# Fitting a nanobody to a thioredoxin domain-containing protein

How does a binder cover oily side chains when charged ones lie right beside them? That is the problem on this thioredoxin domain-containing protein. Its loops offer F33, L34, L54, Y68, L69, I88 and L90, mixed with polar backbone and bordered by E36, K37, K58, K67 and K89. All structures and binding outcomes here come from computer prediction, not from experiment.

Target sequence: MKWNATVIALFVTLVNYSQVKDDISIVQYSAEFLKEKEISLKSFKDYNTQVLYLSKDKKIFEKENIKYLPTVILYNDGNEILRIDGGIKLSLPENTNKQIQEEINLILRNRF

Starting nanobody: QVQLQESGGGLVQAGGSLRLSCAGSGRTFSNYVIAWFRQAPGKEREFVSSIIWSTGSTVYRDSVKGRFTIARDNAANAVYLQMNSLKPEDTAVYYCAAFEIGEVELYWGQGTQVTVSS

Structure prediction before any mutation:
């Protein structure tokens, strides 16, 4: 029996709305006009990484109570561990990636 | 909250020019980033250009750099998008959007149609 269009549309909607927060995940919440203010997540390539844009993903920004852009959030198993934002200046602190790595190191140490 | 009204769209031949306007009411733009987005039929809405009102700092998508210019007019509480050397690929509904600094909200205008004929 073929998968009906209504069920397919529902699954696609749920998948398209989801964000990655499983395991160690780093999510950057941004806007297209801030591309030069974004940090690179390449140093976190061994973990789940994602960049979301306000113009496309507004409901996720609301759910996560994002107040400033850019905002970077570190999650561990769906729990927010660290939140760093650009504030009124729209500019993340220059030590942002260092702070994230330090928290990741703590998470990994405590996994014994 | 800010209200946005776009104007200036129309039909133009390739190589021509148009100037879009985005007028703000209800609030001044002083604490906003004002941006233009566009959406062609069957495609996702895409970013075009932006200006931070307070600093005048601008951003452009690569495909419009050198052809489009965004500018502000403080007295009119308005932003303009000057579009030169228009191509058929620029055909879309153009939307003005306002981002209020300190609150993560995008306010959208109703859009203005730009049609570039070959």
């Amino acid at each position: 029996m073929k998968w009906n269009a209504t069920v397919i549309a529902l699954f696609v909607t749920l998948v398209n709305y989801s964000q990655v927060k499983d395991d160690i995940s780093i999510v950057q919440y941004s806007a297209e006009f801030l591309k030069e203010k974004e940090i690179s997540l390449k140093s976190f390539k061994d973990y789940n990484t994602q960049v979301l844009y306000l113009s496309k993903d507004k409901k996720i920004f609301e759910k996560e109570n994002i107040k400033y852009l850019p905002t970077v959030i570190l999650y561990n198993d769906g729990n927010e561990i660290l939140r760093i934002d650009g504030g009124i200046k729209l500019s993340l602190p220059e030590n942002t990636n260092k702070q994230i790595q330090e928290e990741i190191n703590l998470i990994l140490r405590n996994r014994f | 909250q800010v209200q946005l009204q776009e104007s200036g769209g129309g039909l133009v031949q390739a190589g021509g020019s148009l100037r879009l306007s985005c007028a703000g009411s209800g609030r001044t733009f002083s604490n906003y980033v004002i941006a233009w987005f566009r959406q062609a039929p069957g495609k996702e809405r895409e970013f075009v250009s932006s200006i931070i009102w307070s600093t005048g700092s601008t951003v452009y998508r690569d495909s419009v750099k050198g052809r489009f210019t965004i500018a502000r007019d403080n007295a009119a509480n308005a932003v303009y998008l000057q579009m030169n050397s228009l191509k058929p690929e620029d055909t879309a509904v153009y939307y003005c959007a306002a981002f209020e600094i300190g609150e993560v909200e995008l306010y959208w205008g109703q859009g203005t149609q730009v049609t570039v004929s070959s």

Residues are numbered sequentially along each chain, without an antibody numbering scheme. Each mutant is made from, and compared with, the template, meaning the highest-ranked design at that point.

## The CDR3 loop

Q: Binder F99 rests against target F33, L54 and L69. What does F99L do?

A: Predicted binding is weaker. Leucine keeps target F33 and L54 but no longer reaches L69, and binder V104 loses target Y68. The larger ring probably spans this hydrophobic patch better, so F99 stays.

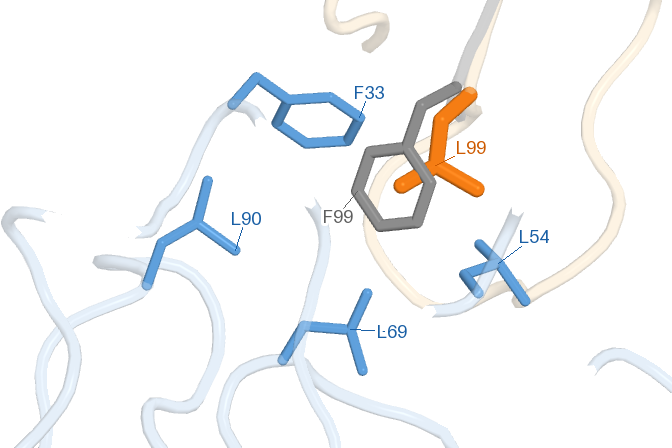
F99L beside target F33, L54, L69 and L90, with the old side chain gray, the new one orange and target residues blue. Only one of the repeated predictions is pictured each time, with dashes for its possible hydrogen bonds; the text counts only contacts that most of the models share.

Q: Binder G102 only grazes target K67 and Y68. How does G102Q fare?

A: It ranks higher and becomes the template. Glutamine merely brushes target K67, and binder V104 loses target I66, so the contacts do not explain the gain. Replacing a flexible glycine may help the loop hold its shape.

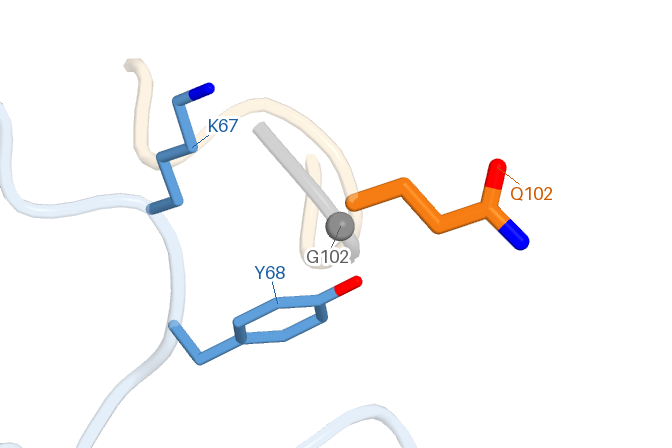
G102Q with target K67 and Y68.

Q: Binder E103 has no lasting contact, while V104 lies against target L54, K67 and L69. What comes of E103T+V104N?

A: The pair is predicted to weaken binding. T103 also stays clear of the target, while N104 keeps target L54 and hydrogen-bonds to the I66 backbone. The binder repositions, gaining contacts through CDR2 but losing those of framework F37 and part of those of L106. The losses may outweigh the gains.

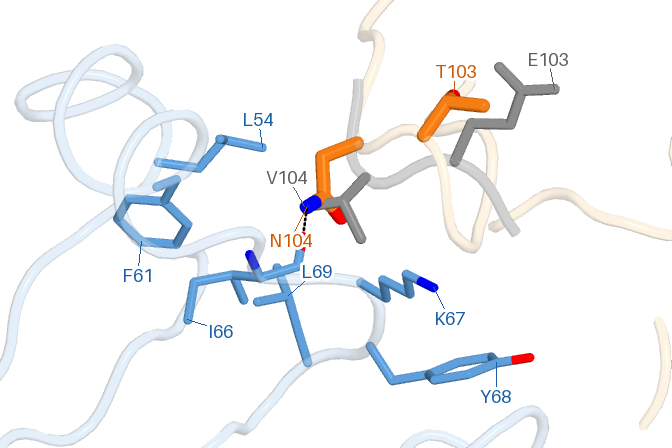
E103T+V104N near target L54, I66, K67, Y68 and L69.

## Around target F33

Q: Binder S50, in CDR2, just brushes target F33. What happens with S50Y?

A: Predicted binding is reduced. Tyrosine covers target F33 and L34, and the binder settles differently, bringing its V33 and I52 onto target L90 and its I101 onto Y68. However, framework F37 and F47 leave target E32, and F37 also leaves target S55. The ring's room seems to come at the framework's expense, and S50 stays.

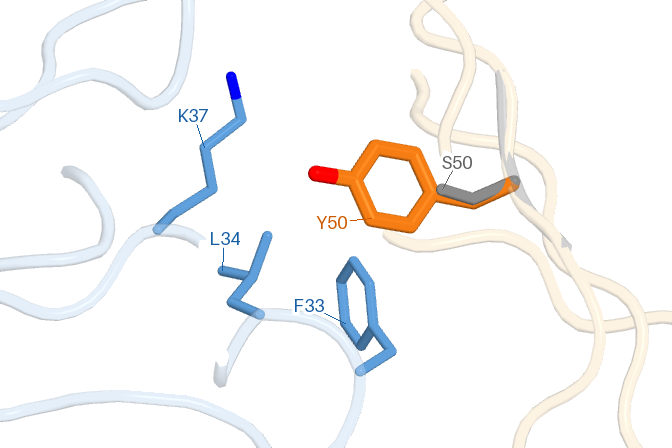
S50Y with target F33, L34 and K37, the old binder overlaid on the new pose.

Q: Binder L106, in CDR3, touches target L54 and S55. How does L106F compare?

A: It ranks lower and is set aside. Phenylalanine keeps both neighbors and adds target F33, so the contacts offer no clear reason. The bulkier ring may fit awkwardly in this orientation.

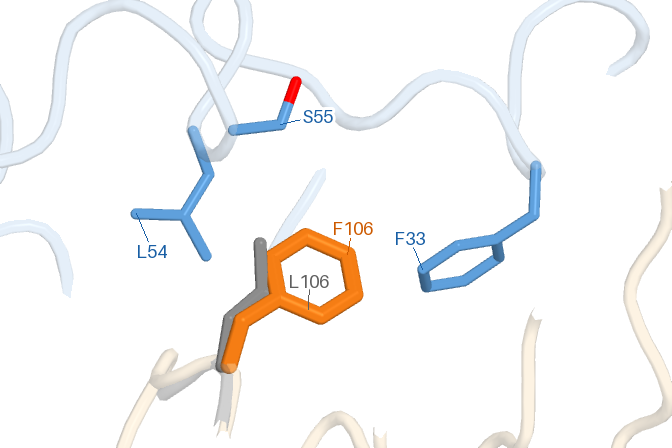
L106F with target F33, L54 and S55.

## The charged border and the loop at target I66 to L69

Q: Binder T55, in CDR2, makes no consistent contact. What follows from T55E?

A: It is predicted to destabilize the complex. Glutamate comes near target K37 without forming a salt bridge. Binder S50 settles against target F33, while binder L106 loses target L54. The new charge apparently finds no useful partner in this template.

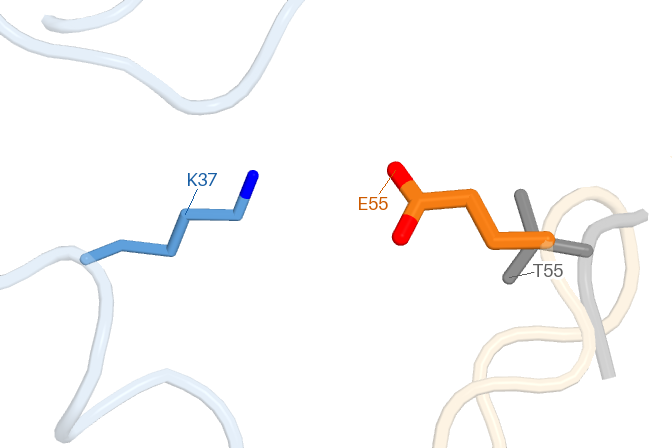
T55E with target K37.

Q: Binder V104 contacts target L54, K67 and L69. What does V104N do by itself?

A: Predicted binding is weaker. The amide hydrogen-bonds to the backbone of target I66 and K67, and as the binder moves, its Q102 engages target Y68. But position 104 loses target L69, binder L106 loses target L54, and binder F37 loses target S55. Here the hydrogen bonds seem not to repay the lost packing.

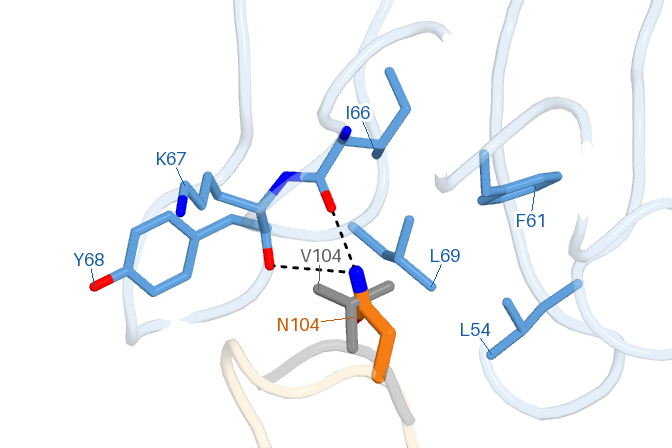
V104N with target L54, I66, K67, Y68 and L69.

Q: Binder E105 forms a salt bridge with target K58 but also sits near the like-charged target E62. What is the effect of E105A?

A: Predicted binding is essentially unchanged, and the template keeps E105. Alanine only skims target L54, and binder F99 trades target L69 for A31. Removing an attraction and a repulsion together may roughly cancel out.

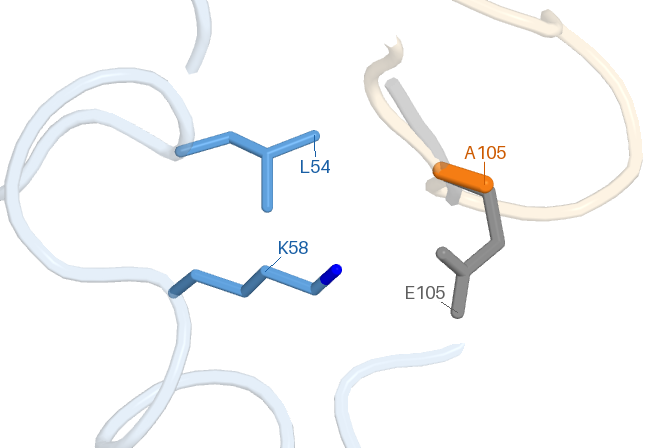
E105A with target L54 and K58.

Q: Binder S50 still grazes target F33, and V104 still meets target L54, K67 and L69. What about S50Y+V104N?

A: Predicted binding is stronger, and this mutant becomes the template. Y50 covers target F33 and L34. N104 hydrogen-bonds to the backbone of target I66 and K67, this time keeping both L54 and L69, and its own backbone bonds to target K58. In the altered orientation, binder F37 leaves target E32 and S55 for F33, binder V33 reaches target L90, and I101 meets target Y68.

Each substitution alone ranks lower on the same template, so the gain belongs to the combination. Both move the binder, and together they plausibly support one arrangement that neither secures alone.

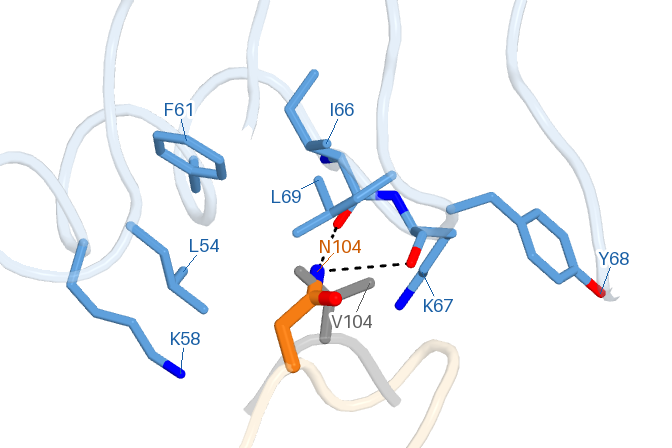
V104N, within S50Y+V104N, with target L54, K58, I66, K67, Y68 and L69.

## CDR2 and its neighbors

Q: Binder Y50 lies over target F33 and L34, and binder S54 lightly touches target I88. What does Y50R+S54Y bring?

A: Predicted binding is far weaker. R50 retains target F33, bonds to its backbone and forms a salt bridge with E36, but gives up L34. Y54 leans on target K89. Binder V33 loses target L90, and N104 loses target K58 and L69. Either substitution could be responsible, but the new salt bridge does not rescue the pair.

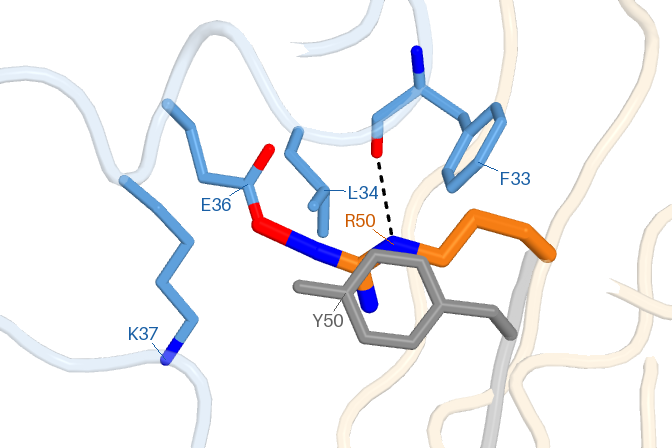
Y50R, within Y50R+S54Y, with target F33, L34, E36 and K37.

Q: Binder T55 now skims target K89, and binder V59 skims target E36 and K37. How does T55E+V59N rank?

A: It ranks higher, and both substitutions carry forward. E55 lies along target K89 and N59 against target E36. Binder Y50 gains a hydrogen bond to target E36, and I101 reaches target I88. Polar side chains probably suit this charged rim. T55E now faces a different lysine than before, though its share of the gain cannot be separated from that of V59N.

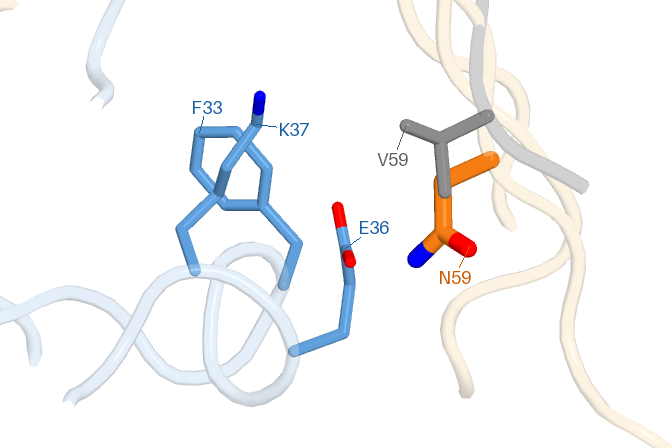
V59N, within T55E+V59N, with target F33, E36 and K37.

Q: Binder Y50 touches target F33 and L34 and bonds to E36, while binder E105 pairs with target K58. What results from Y50H+E105Q?

A: The mutant is predicted to destabilize the complex greatly. H50 hydrogen-bonds to target E36 and the F33 backbone, but the packing against F33 and L34 disappears. Q105 only brushes target K58, and binder V33 loses target L90. Since E105A is neutral, lost tyrosine packing is the likelier cause, although that comparison involves an earlier template.

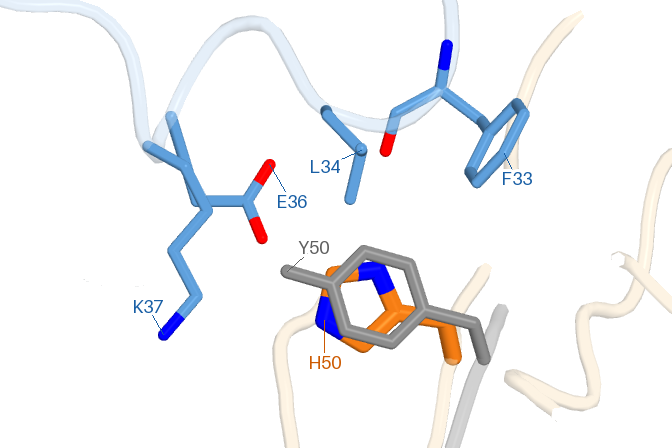
Y50H, within Y50H+E105Q, with target F33, L34, E36 and K37.

Q: Binder S54 makes glancing contact with target I88. What does S54I do?

A: It ranks about level with the template, so serine stays. Isoleucine touches target I88 just as lightly, suggesting that the added hydrophobic surface goes mostly unburied.

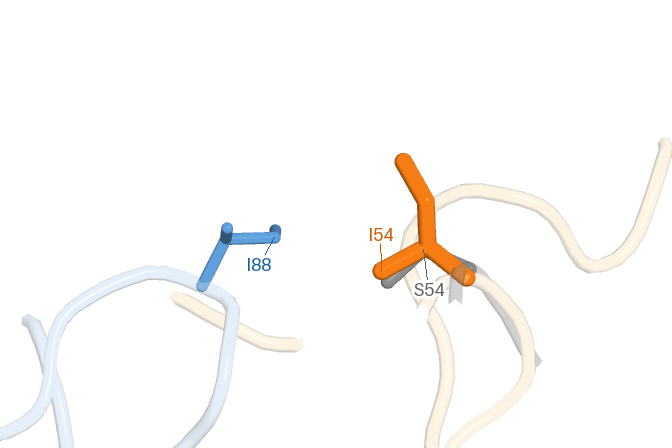
S54I with target I88.

## CDR3 and the surrounding interface

Q: Binder Q102 rests on target Y68 and hydrogen-bonds to it. Binder N104 touches target L54 and L69 and bonds to K58 and the I66 and K67 backbone. What happens when Q102G+N104V restores the starting residues?

A: Predicted binding is sharply reduced. G102 makes a backbone-to-backbone hydrogen bond with target K67 but lets go of Y68. V104 touches target L54 and K67, without asparagine's hydrogen bonds or its L69 contact. The amides likely anchor CDR3 in this orientation, though this mutant cannot separate their contributions.

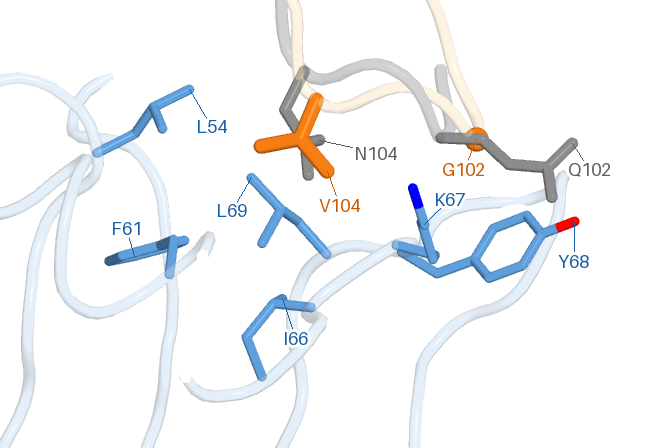
Q102G+N104V with target L54, I66, K67, Y68 and L69.

Q: Binder E55 lies along target K89, and N104 holds its place among target L54, K58, I66, K67 and L69. How does E55W+N104W fare?

A: It ranks much lower. W55 contacts target I88 and K89. W104 reaches target L54, L69 and L90 and bonds to the K67 backbone, but loses the bonds to I66 and K58. Binder E103 gains a salt bridge with target K67, yet F99 loses target L54 and L69, and binder V33 loses target L90. The large rings may be displacing existing contacts rather than adding to them.

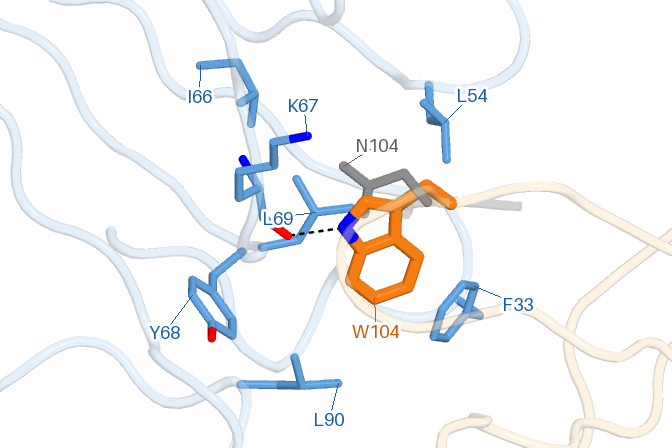
N104W, within E55W+N104W, with target F33, L54, I66, K67, Y68, L69 and L90.

Q: Binder Y50 meets target F33, L34 and E36, and binder E105 bridges to target K58. What is the outcome of Y50L+E105Q?

A: The pair is predicted to weaken binding. L50 keeps only target F33, while Q105 hydrogen-bonds to target K58. Binder N59 loses target E36, and binder D62 now lies near that like charge. The drop is smaller than with Y50H+E105Q, which suggests that hydrophobic packing at position 50 matters more than hydrogen bonding alone.

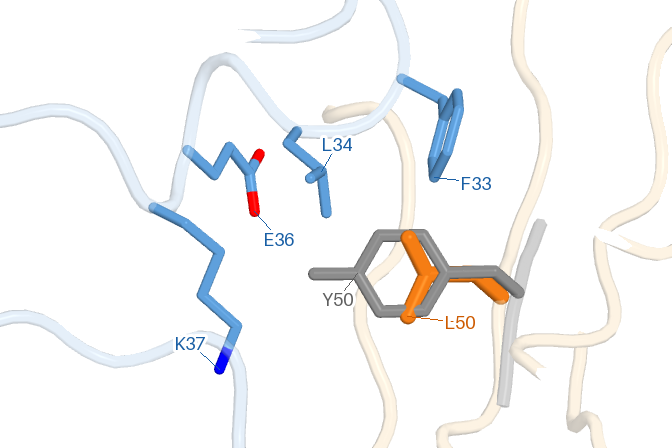
Y50L, within Y50L+E105Q, with target F33, L34, E36 and K37.

Q: In the current template, binder L106 has no lasting hold on the target. What does L106F do here?

A: Predicted binding is improved, and the substitution is kept. Phenylalanine reaches target F33, although binder Y50 loses its bond to target E36 and binder D62 sits near that acid. The same substitution ranks lower in the earlier orientation, where leucine already has partners. Here the ring probably fills space that leucine leaves empty.

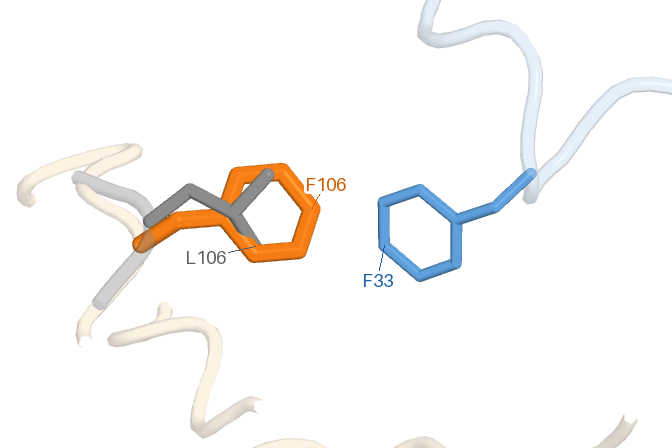
L106F with target F33.

## What this target wants

The best design overall carries S50Y+T55E+V59N+G102Q+V104N+L106F. It ranks far above the starting nanobody, and its interface is predicted with confidence.

Final nanobody: QVQLQESGGGLVQAGGSLRLSCAGSGRTFSNYVIAWFRQAPGKEREFVSYIIWSEGSTNYRDSVKGRFTIARDNAANAVYLQMNSLKPEDTAVYYCAAFEIQENEFYWGQGTQVTVSS

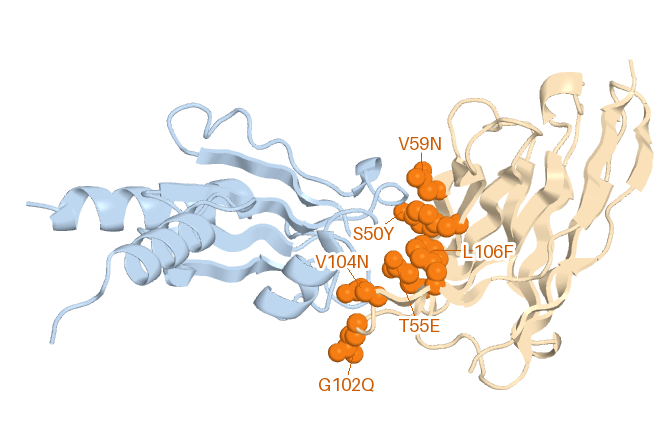
The final complex, with the target pale blue, the binder pale orange and side chains that differ from the start as orange spheres.

The predictions favor a largely aromatic enclosure for target F33, built from binder V33, F37, F47, Y50, F99 and F106. Y50 also covers target L34, and F99 extends to target L54 and L69. Nearby, the hydrophobic binder residues V33 and I52 meet target L90.

Along target I66 to L69, they favor compact amides. Binder N104 bonds to the backbone while staying against target L54 and L69, and Q102 joins I101 at target Y68. N104 and Y50 are favored as a pair, and F106 only in the later template.

At the rim, the predictions favor binder E55, beside target K89, together with N59. The salt bridge from binder E105 to target K58 looks dispensable where tested alone, and isoleucine at binder position 54 adds nothing evident.

They disfavor shrinking binder F99 to leucine, along with the mutants that replace Y50 with arginine, histidine or leucine, revert both CDR3 amides, or put tryptophan at 55 and 104. Above all, they favor judging each side chain in the binder's current orientation, since an added contact can cost others elsewhere.